The target, a DUF4398 domain-containing protein from Bacteroidota, poses a problem of mixed chemistry. Its helical face sets acidic and polar side chains beside aliphatic and aromatic ones, and a binder must accommodate them all. Here the binder is a nanobody, numbered sequentially along its chain rather than by an antibody scheme. All structures and binding outcomes here are computed, not measured.

Target: MRPTILTLLFFSVTFVVKAQSSNCNMSVTYSEMAFETYKKAYKTSDQDEMTVLLKKAVEESEQASAYALICNCQIAKNYALNAVTFGKKATKESDISEAKKLSKQAMNMSLDVMTATPNCKQ

Starting nanobody: QVQLQESGGGLVQPGGSLRLSCAASGSISSIIITGWYRQVPGKERELVATIPRTDVTKFADSARGRFTISRGNAKNTVYLQMNNLKPEDTAVYYCWSIVLLGELGETWGQGTQVTVSS

The predicted pose of the binder on its target:
């Protein structure tokens, strides 16, 4: 193998990573934030605190879905929208145990965004 | 439904400034992101800048440092301030939003021409 071929492949990989990263990375970032916020909502026993956290997490999941749309990542978009759905249901739930189950489902959808996004083409 | 109306385009000399405005009407509380695309004839639209409901903004590399995106006090208007304009900034500029009304969708303005020429 010639060293010149290896050097060219390295440059090509570098440019591709830079060109792909911006909007799909934002979807991952917002889903990481949502995951942590849903996790805090899952752990609290204060329902007023849970409601504040769930509303924040829903906004973070909405942002993740928008950036997944921008980067043409349909699977990540759908997972992020599912997190929005579970988060909104959790916000409306008066039974804290059921709200926590819904928060856990939103956490799982947020993790699925992070897992799916690296496999999307731009 | 959400409708977008751009204004503020025009002819400007290199190094000059323009401020584009995008007025949203309709279900504006359902807007998640507003931003600007531009399109040079014969080329694909490219994203210039976004402003989500939060304050975190994002710019294309070519616009970073020269352009500022902001939201008006009434929150139904978004501005693109373009400084130190170059001939390569000549394009049709489109306001655009992502909206969540049951499902996620996009809406576009009609576009405003920006021409940078001496």
């Amino acid at each position: 193998m010639r060293p010149t071929i290896l050097t060219l492949l390295f440059f090509s990989v570098t440019f591709v990573v830079k060109a792909q990263s911006s909007n799909c990375n934002m979807s991952v970032t917002y889903s990481e934030m949502a995951f942590e916020t849903y996790k805090k909502a899952y752990k609290t026993s204060d329902q007023d605190e849970m409601t504040v956290l769930l509303k924040k997490a829903v906004e973070e999941s909405e942002q993740a879905s928008a950036y997944a749309l921008i980067c043409n990542c349909q699977i990540a978009k759908n997972y992020a929208l599912n997190a929005v759905t579970f988060g909104k249901k959790a916000t409306k739930e008066s039974d804290i145990s059921e709200a926590k189950k819904l928060s856990k489902q939103a956490m799982n959808m947020s993790l699925d965004v992070m897992t799916a996004t690296p496999n999307c083409k731009q | 439904q959400v409708q977008l109306q751009e204004s503020g385009g025009g002819l400007v000399q290199p190094g000059g400034s323009l401020r584009l405005s995008c007025a949203a009407s309709g279900s504006i509380s359902s807007i998640i992101i507003t931003g600007w695309y531009r399109q040079v004839p014969g080329k694909e639209r490219e994203l210039v800048a976004t402003i989500p409901r939060t304050d975190v903004t994002k710019f294309a590399d070519s616009a970073r440092g020269r352009f500022t995106i902001s939201r008006g006090n009434a929150k139904n208007t978004v501005y693109l301030q373009m400084n130190n304009l170059k001939p390569e900034d000549t394009a049709v500029y489109y306001c655009w939003s992502i909206v969540l009304l049951g499902e996620l969708g996009e809406t576009w303005g009609q576009g405003t021409q920006v021409t940078v020429s001496s």

Each trial makes swaps in the nanobody and compares the result with the parent, the best design so far.

## Trial 1: R53H

How does R53H affect the thermodynamic favourability of binding?

Prediction: It goes up. In CDR2, R53 forms a salt bridge with target E62, whereas histidine only grazes target Q63. These contacts do not explain the gain. R53H is carried forward.

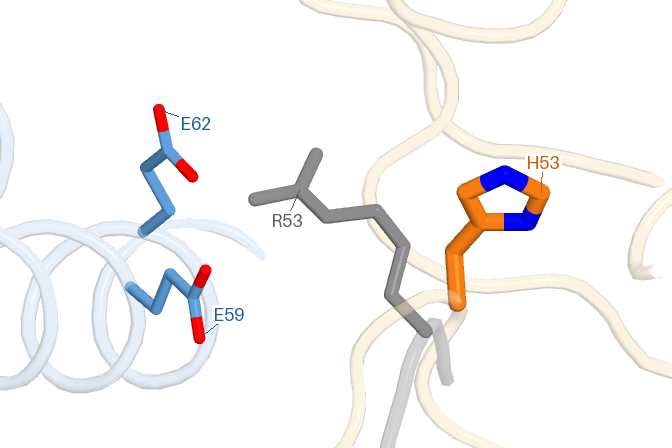
R53H near target E59 and E62, with the old side chain gray, the new one orange and target residues blue. Here and below, any dashes link polar atoms that lie close in one sampled model; only those that persist from model to model count as bonds in the text.

## Trial 2: I32W

Would the I32W variant outcompete the parent for the target?

Prediction: No, plausibly it would lose badly. I32, in CDR1, rests against target E62 and Q63, and its backbone hydrogen-bonds to Q63. The variant has no reliable pose, perhaps because tryptophan is too bulky here.

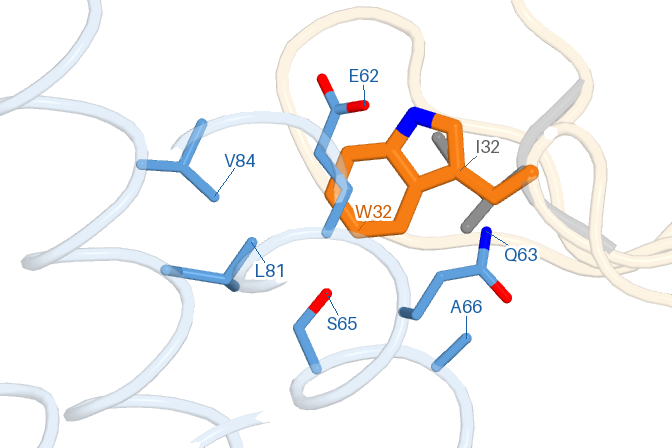
I32W overlaid on the parent's pose, near target E62, Q63 and A66.

## Trial 3: P52R

Does P52R make this binder stickier to the target?

Prediction: No, far less sticky. P52, in CDR2, lies against target Q63. With arginine, no convincing complex emerges; a long, positive side chain may not fit.

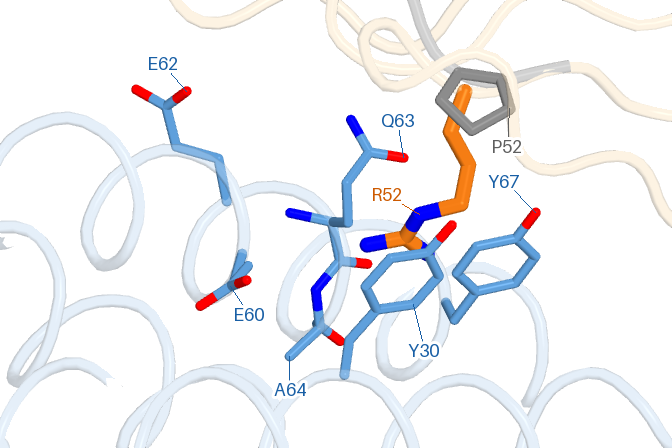
P52R overlaid on the parent's pose, near target Y30, Q63 and Y67.

## Trial 4: E106A

Is complex formation favoured or disfavoured by E106A?

Prediction: Strongly disfavoured. E106, in CDR3, touches target L69, and the alanine variant cannot be placed with confidence. Shortening may remove useful packing or unsettle the loop.

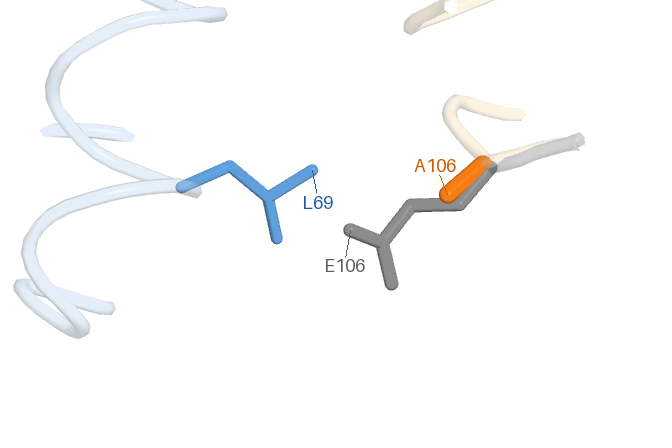
E106A overlaid on the parent's pose, near target L69.

## Trial 5: I33P

If you tried I33P, what would you anticipate for binding?

Prediction: A steep decline. I33, in CDR1, sits against target A66 and Y67. Proline leaves the pose uncertain, possibly because it restricts the backbone and offers less hydrophobic reach.

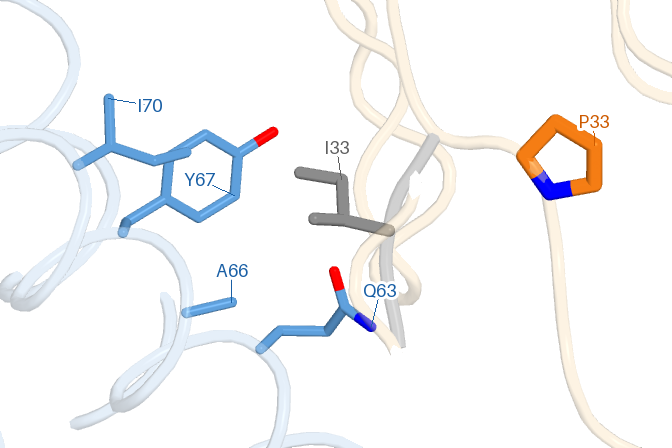
I33P overlaid on the parent's pose, near target A66 and Y67.

## Trial 6: T54K/L100P

How would you characterise the binding outcome of T54K/L100P?

Prediction: Severely impaired binding. T54 in CDR2 contacts target E59, while L100 in CDR3 contacts target E62 and L81. No dependable pose remains. Proline could distort CDR3, but neither swap is tested alone.

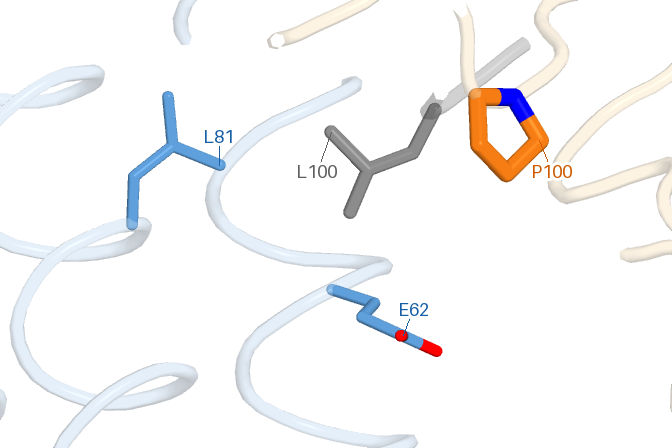
L100P near target E62 and L81.

## Trial 7: T54R

What does T54R do to the thermodynamic favourability of binding?

Prediction: It rises. Arginine keeps threonine's packing against target E59 and adds a salt bridge to it. Pairing opposite charges probably accounts for the gain. T54R joins the parent.

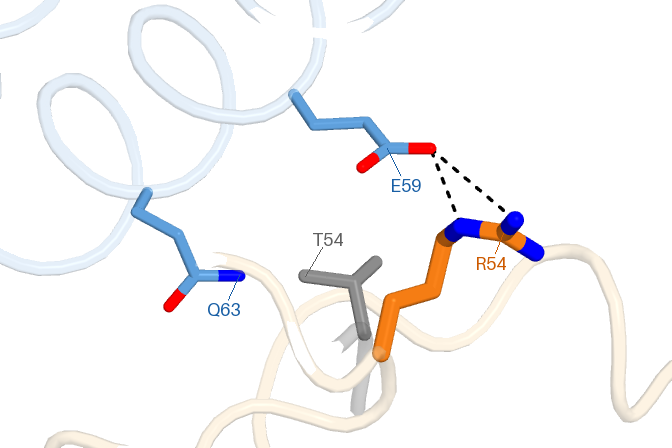
T54R near target E59 and Q63.

## Trial 8: P52D

Would the P52D variant beat the parent in competition for the target?

Prediction: Yes, plausibly it would. Aspartate retains proline's contact with target Q63, and also packs against and hydrogen-bonds to target Y30 and Y67. Its short carboxylate seems well matched to tyrosine hydroxyls.

The pose shifts too. Binder I32 gains target A66 and binder R54 gains target Y30. Binder T50 loses its hydrogen bond to target Y67, and binder V56 and F59 leave target E59 and M26, respectively. P52D is kept.

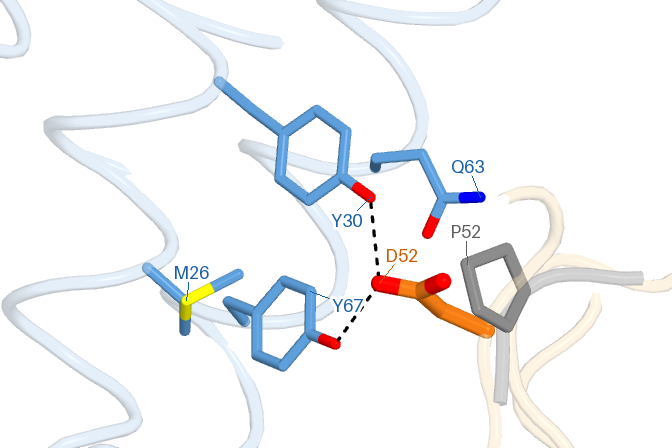
P52D near target Y30, Q63 and Y67.

## Trial 9: R54N/K58H

Is the binder stickier with R54N/K58H?

Prediction: No, less sticky. R54 now forms salt bridges with target E59 and E60; asparagine offers only a hydrogen bond to target Y30. Also in CDR2, K58 hydrogen-bonds to target S22 and touches it and M26, whereas histidine touches target M26 and Y67. The lost charge pairs are a likely cost, though the two effects cannot be separated.

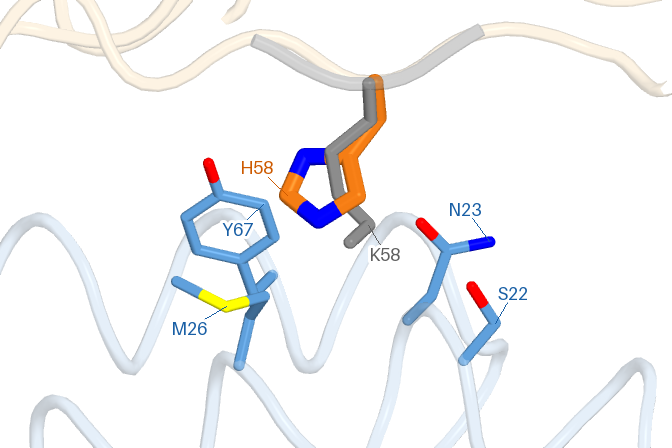
K58H near target S22, M26 and Y67.

## Trial 10: I33V/I98L

Does I33V/I98L favour or disfavour complex formation?

Prediction: It strongly disfavours it. I33 contacts target A66, Y67 and I70, and I98 in CDR3 contacts target A66, L69 and I70. Both swaps are conservative, yet the variant has no trustworthy pose. This patch may demand precise shapes, though either swap could be responsible.

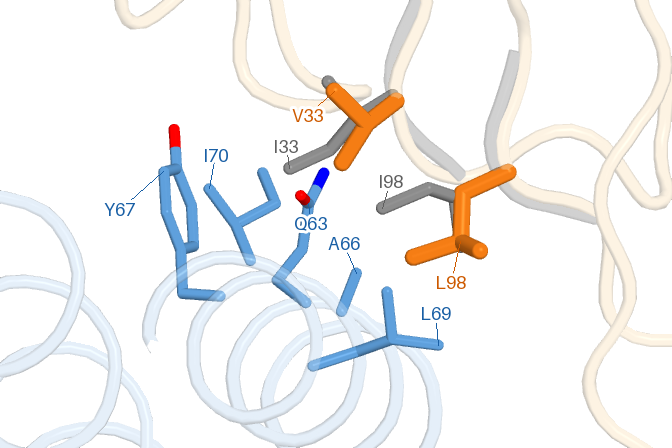
I33V/I98L overlaid on the parent's pose, near target A66, Y67, L69 and I70.

## Trial 11: K58L

What outcome for binding would you anticipate from K58L?

Prediction: An improvement. Leucine gives up lysine's hydrogen bond to target S22 and packs against target S22 and N23, while binder V56 takes up contact with target M26. A compact, uncharged side chain may be easier to bury here. K58L is carried forward.

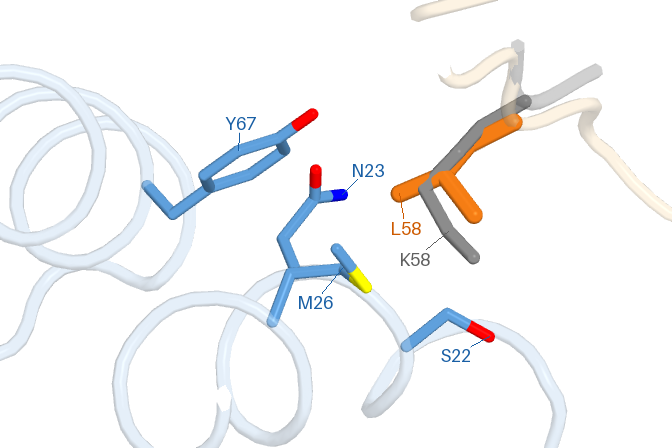
K58L near target S22, N23 and M26.

## Trial 12: L58Y

How is the binding outcome of L58Y best described?

Prediction: Greatly impaired binding. Tyrosine keeps leucine's contact with target S22 but loses N23, and a new hydrogen bond from binder H53 to target E59 does not compensate. The rigid ring may fit poorly.

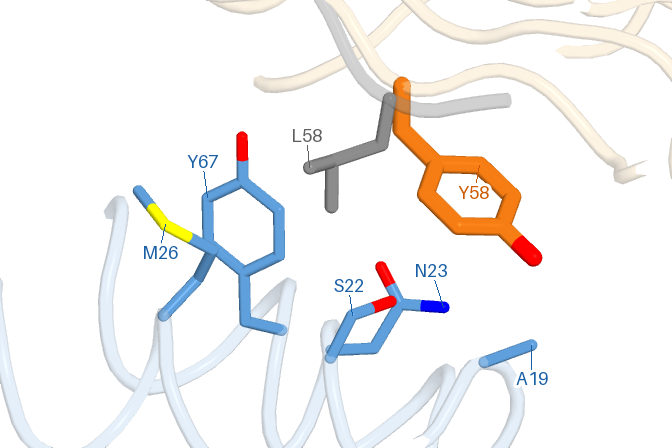
L58Y near target S22, N23 and M26.

## Trial 13: D55G

How is the thermodynamic favourability of binding affected by D55G?

Prediction: It is essentially unaffected. Neither residue at this CDR2 position makes lasting contact with the target, which may explain the tolerance, although binder I32 gains a backbone hydrogen bond to target Q63. The parent keeps D55.

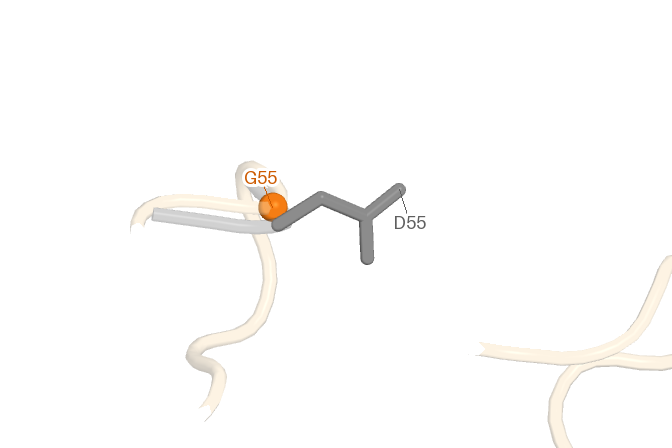
D55G, with no target residue close enough to draw.

## Trial 14: L58F

Would the L58F variant outcompete the parent?

Prediction: No, plausibly it would lose by a wide margin. Like tyrosine, phenylalanine keeps target S22 and loses N23, while binder H53 hydrogen-bonds to target E59. This points to the ring, rather than tyrosine's hydroxyl, as the difficulty.

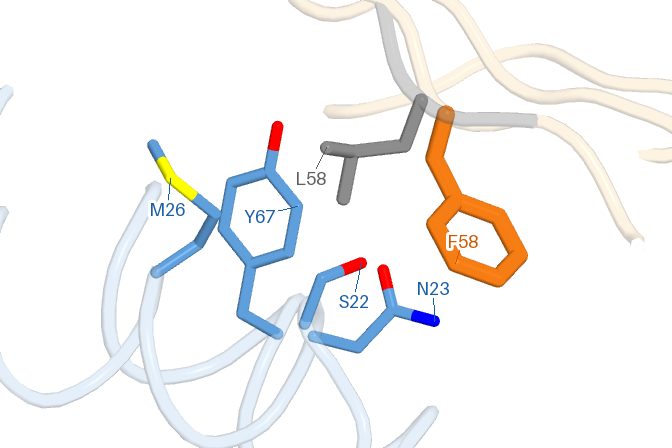
L58F near target S22, N23 and M26.

## Trial 15: I98W

Does I98W make the nanobody stickier?

Prediction: No, much less sticky. Tryptophan retains target A66 and L69 and adds a hydrogen bond to target S65, but loses I70. Binder L47 and T50 now touch target I70, and binder H53 touches target E59. However, binder I32 loses target A66, and R54 loses both salt bridges. Extra bulk in CDR3 seems to disturb the other loops.

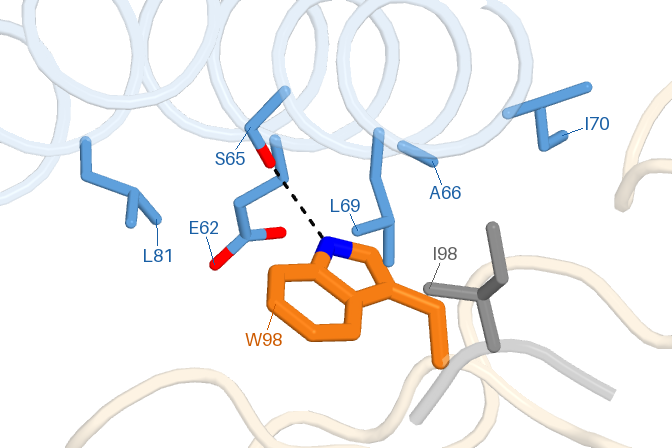
I98W near target S65, A66, L69 and I70.

## Trial 16: L104D

Is complex formation favoured or disfavoured by L104D?

Prediction: Heavily disfavoured. L104, in CDR3, nestles among target S65, L69, K77 and L81. Aspartate yields no credible pose. Despite the nearby lysine, burying a charge between two leucines is probably costly.

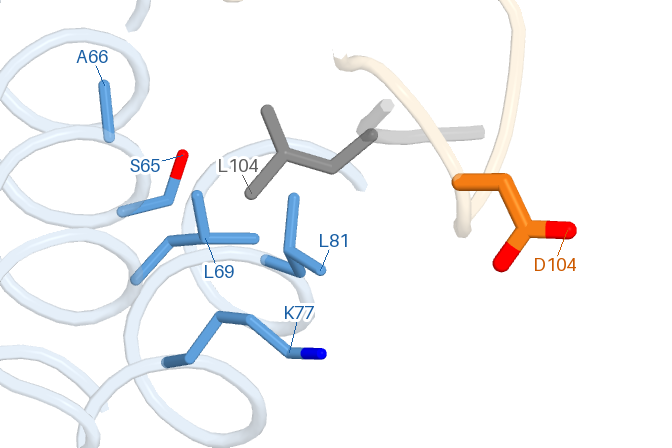
L104D overlaid on the parent's pose, near target S65, L69, K77 and L81.

## Trial 17: H53R/G105E

If you tried H53R/G105E, what would you expect for binding?

Prediction: An improvement. H53 only brushes target E59 and Q63; arginine packs against both and restores the salt bridge with target E62. At CDR3 position 105, neither residue makes steady target contact. The bridge is a tempting explanation, but histidine fared better in trial 1, and neither swap is isolated in this parent. Both are kept.

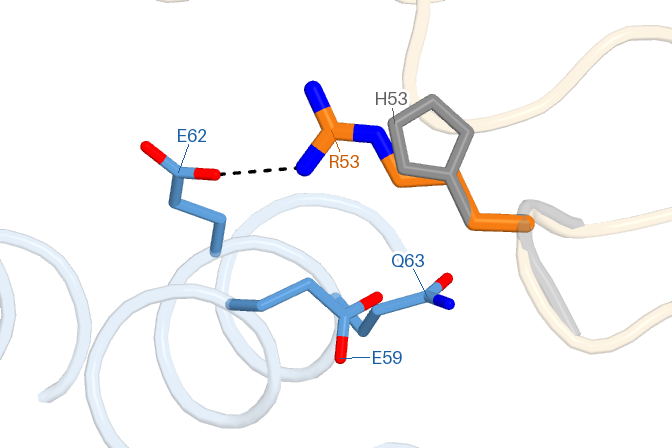
H53R near target E59, E62 and Q63.

## What this target wants

The best design overall carries P52D/T54R/K58L/G105E, with position 53 back to arginine. It is predicted to bind far better than the starting nanobody, and its interface is modelled with confidence.

Final nanobody: QVQLQESGGGLVQPGGSLRLSCAASGSISSIIITGWYRQVPGKERELVATIDRRDVTLFADSARGRFTISRGNAKNTVYLQMNNLKPEDTAVYYCWSIVLLGELEETWGQGTQVTVSS

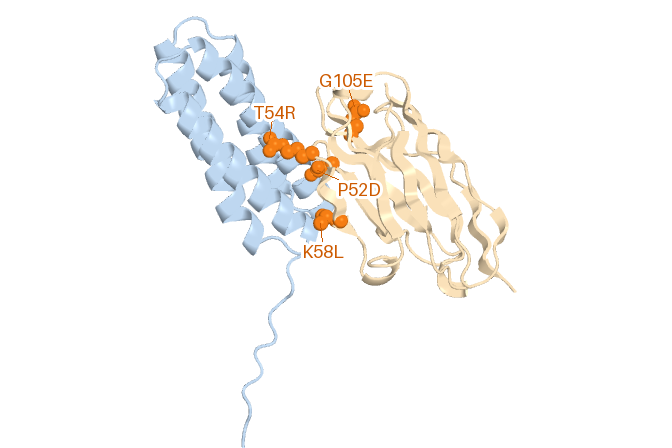
The final complex, with the target pale blue, the binder pale orange and side chains that differ from the start as orange spheres.

In CDR2, the predictions favour a short hydrogen-bond acceptor, D52, for target Y30 and Y67, and a long positive side chain, R54, for target E59 and E60. Binder R53 pairs with target E62, though its benefit is less certain. At position 58 they favour a medium-sized aliphatic residue, leucine, against target S22, N23 and M26.

In CDR1 and CDR3, they favour preserving the hydrophobic set of I32, I33, I98 and L104, which covers the target around A66, Y67, L69 and I70. Binder W96, L100 and E106 add packing against target I70, E62 and L69, respectively.

The predictions argue against large aromatic rings at binder positions 32, 58 and 98, proline at 33, arginine at 52, aspartate at 104 and trimming E106 to alanine.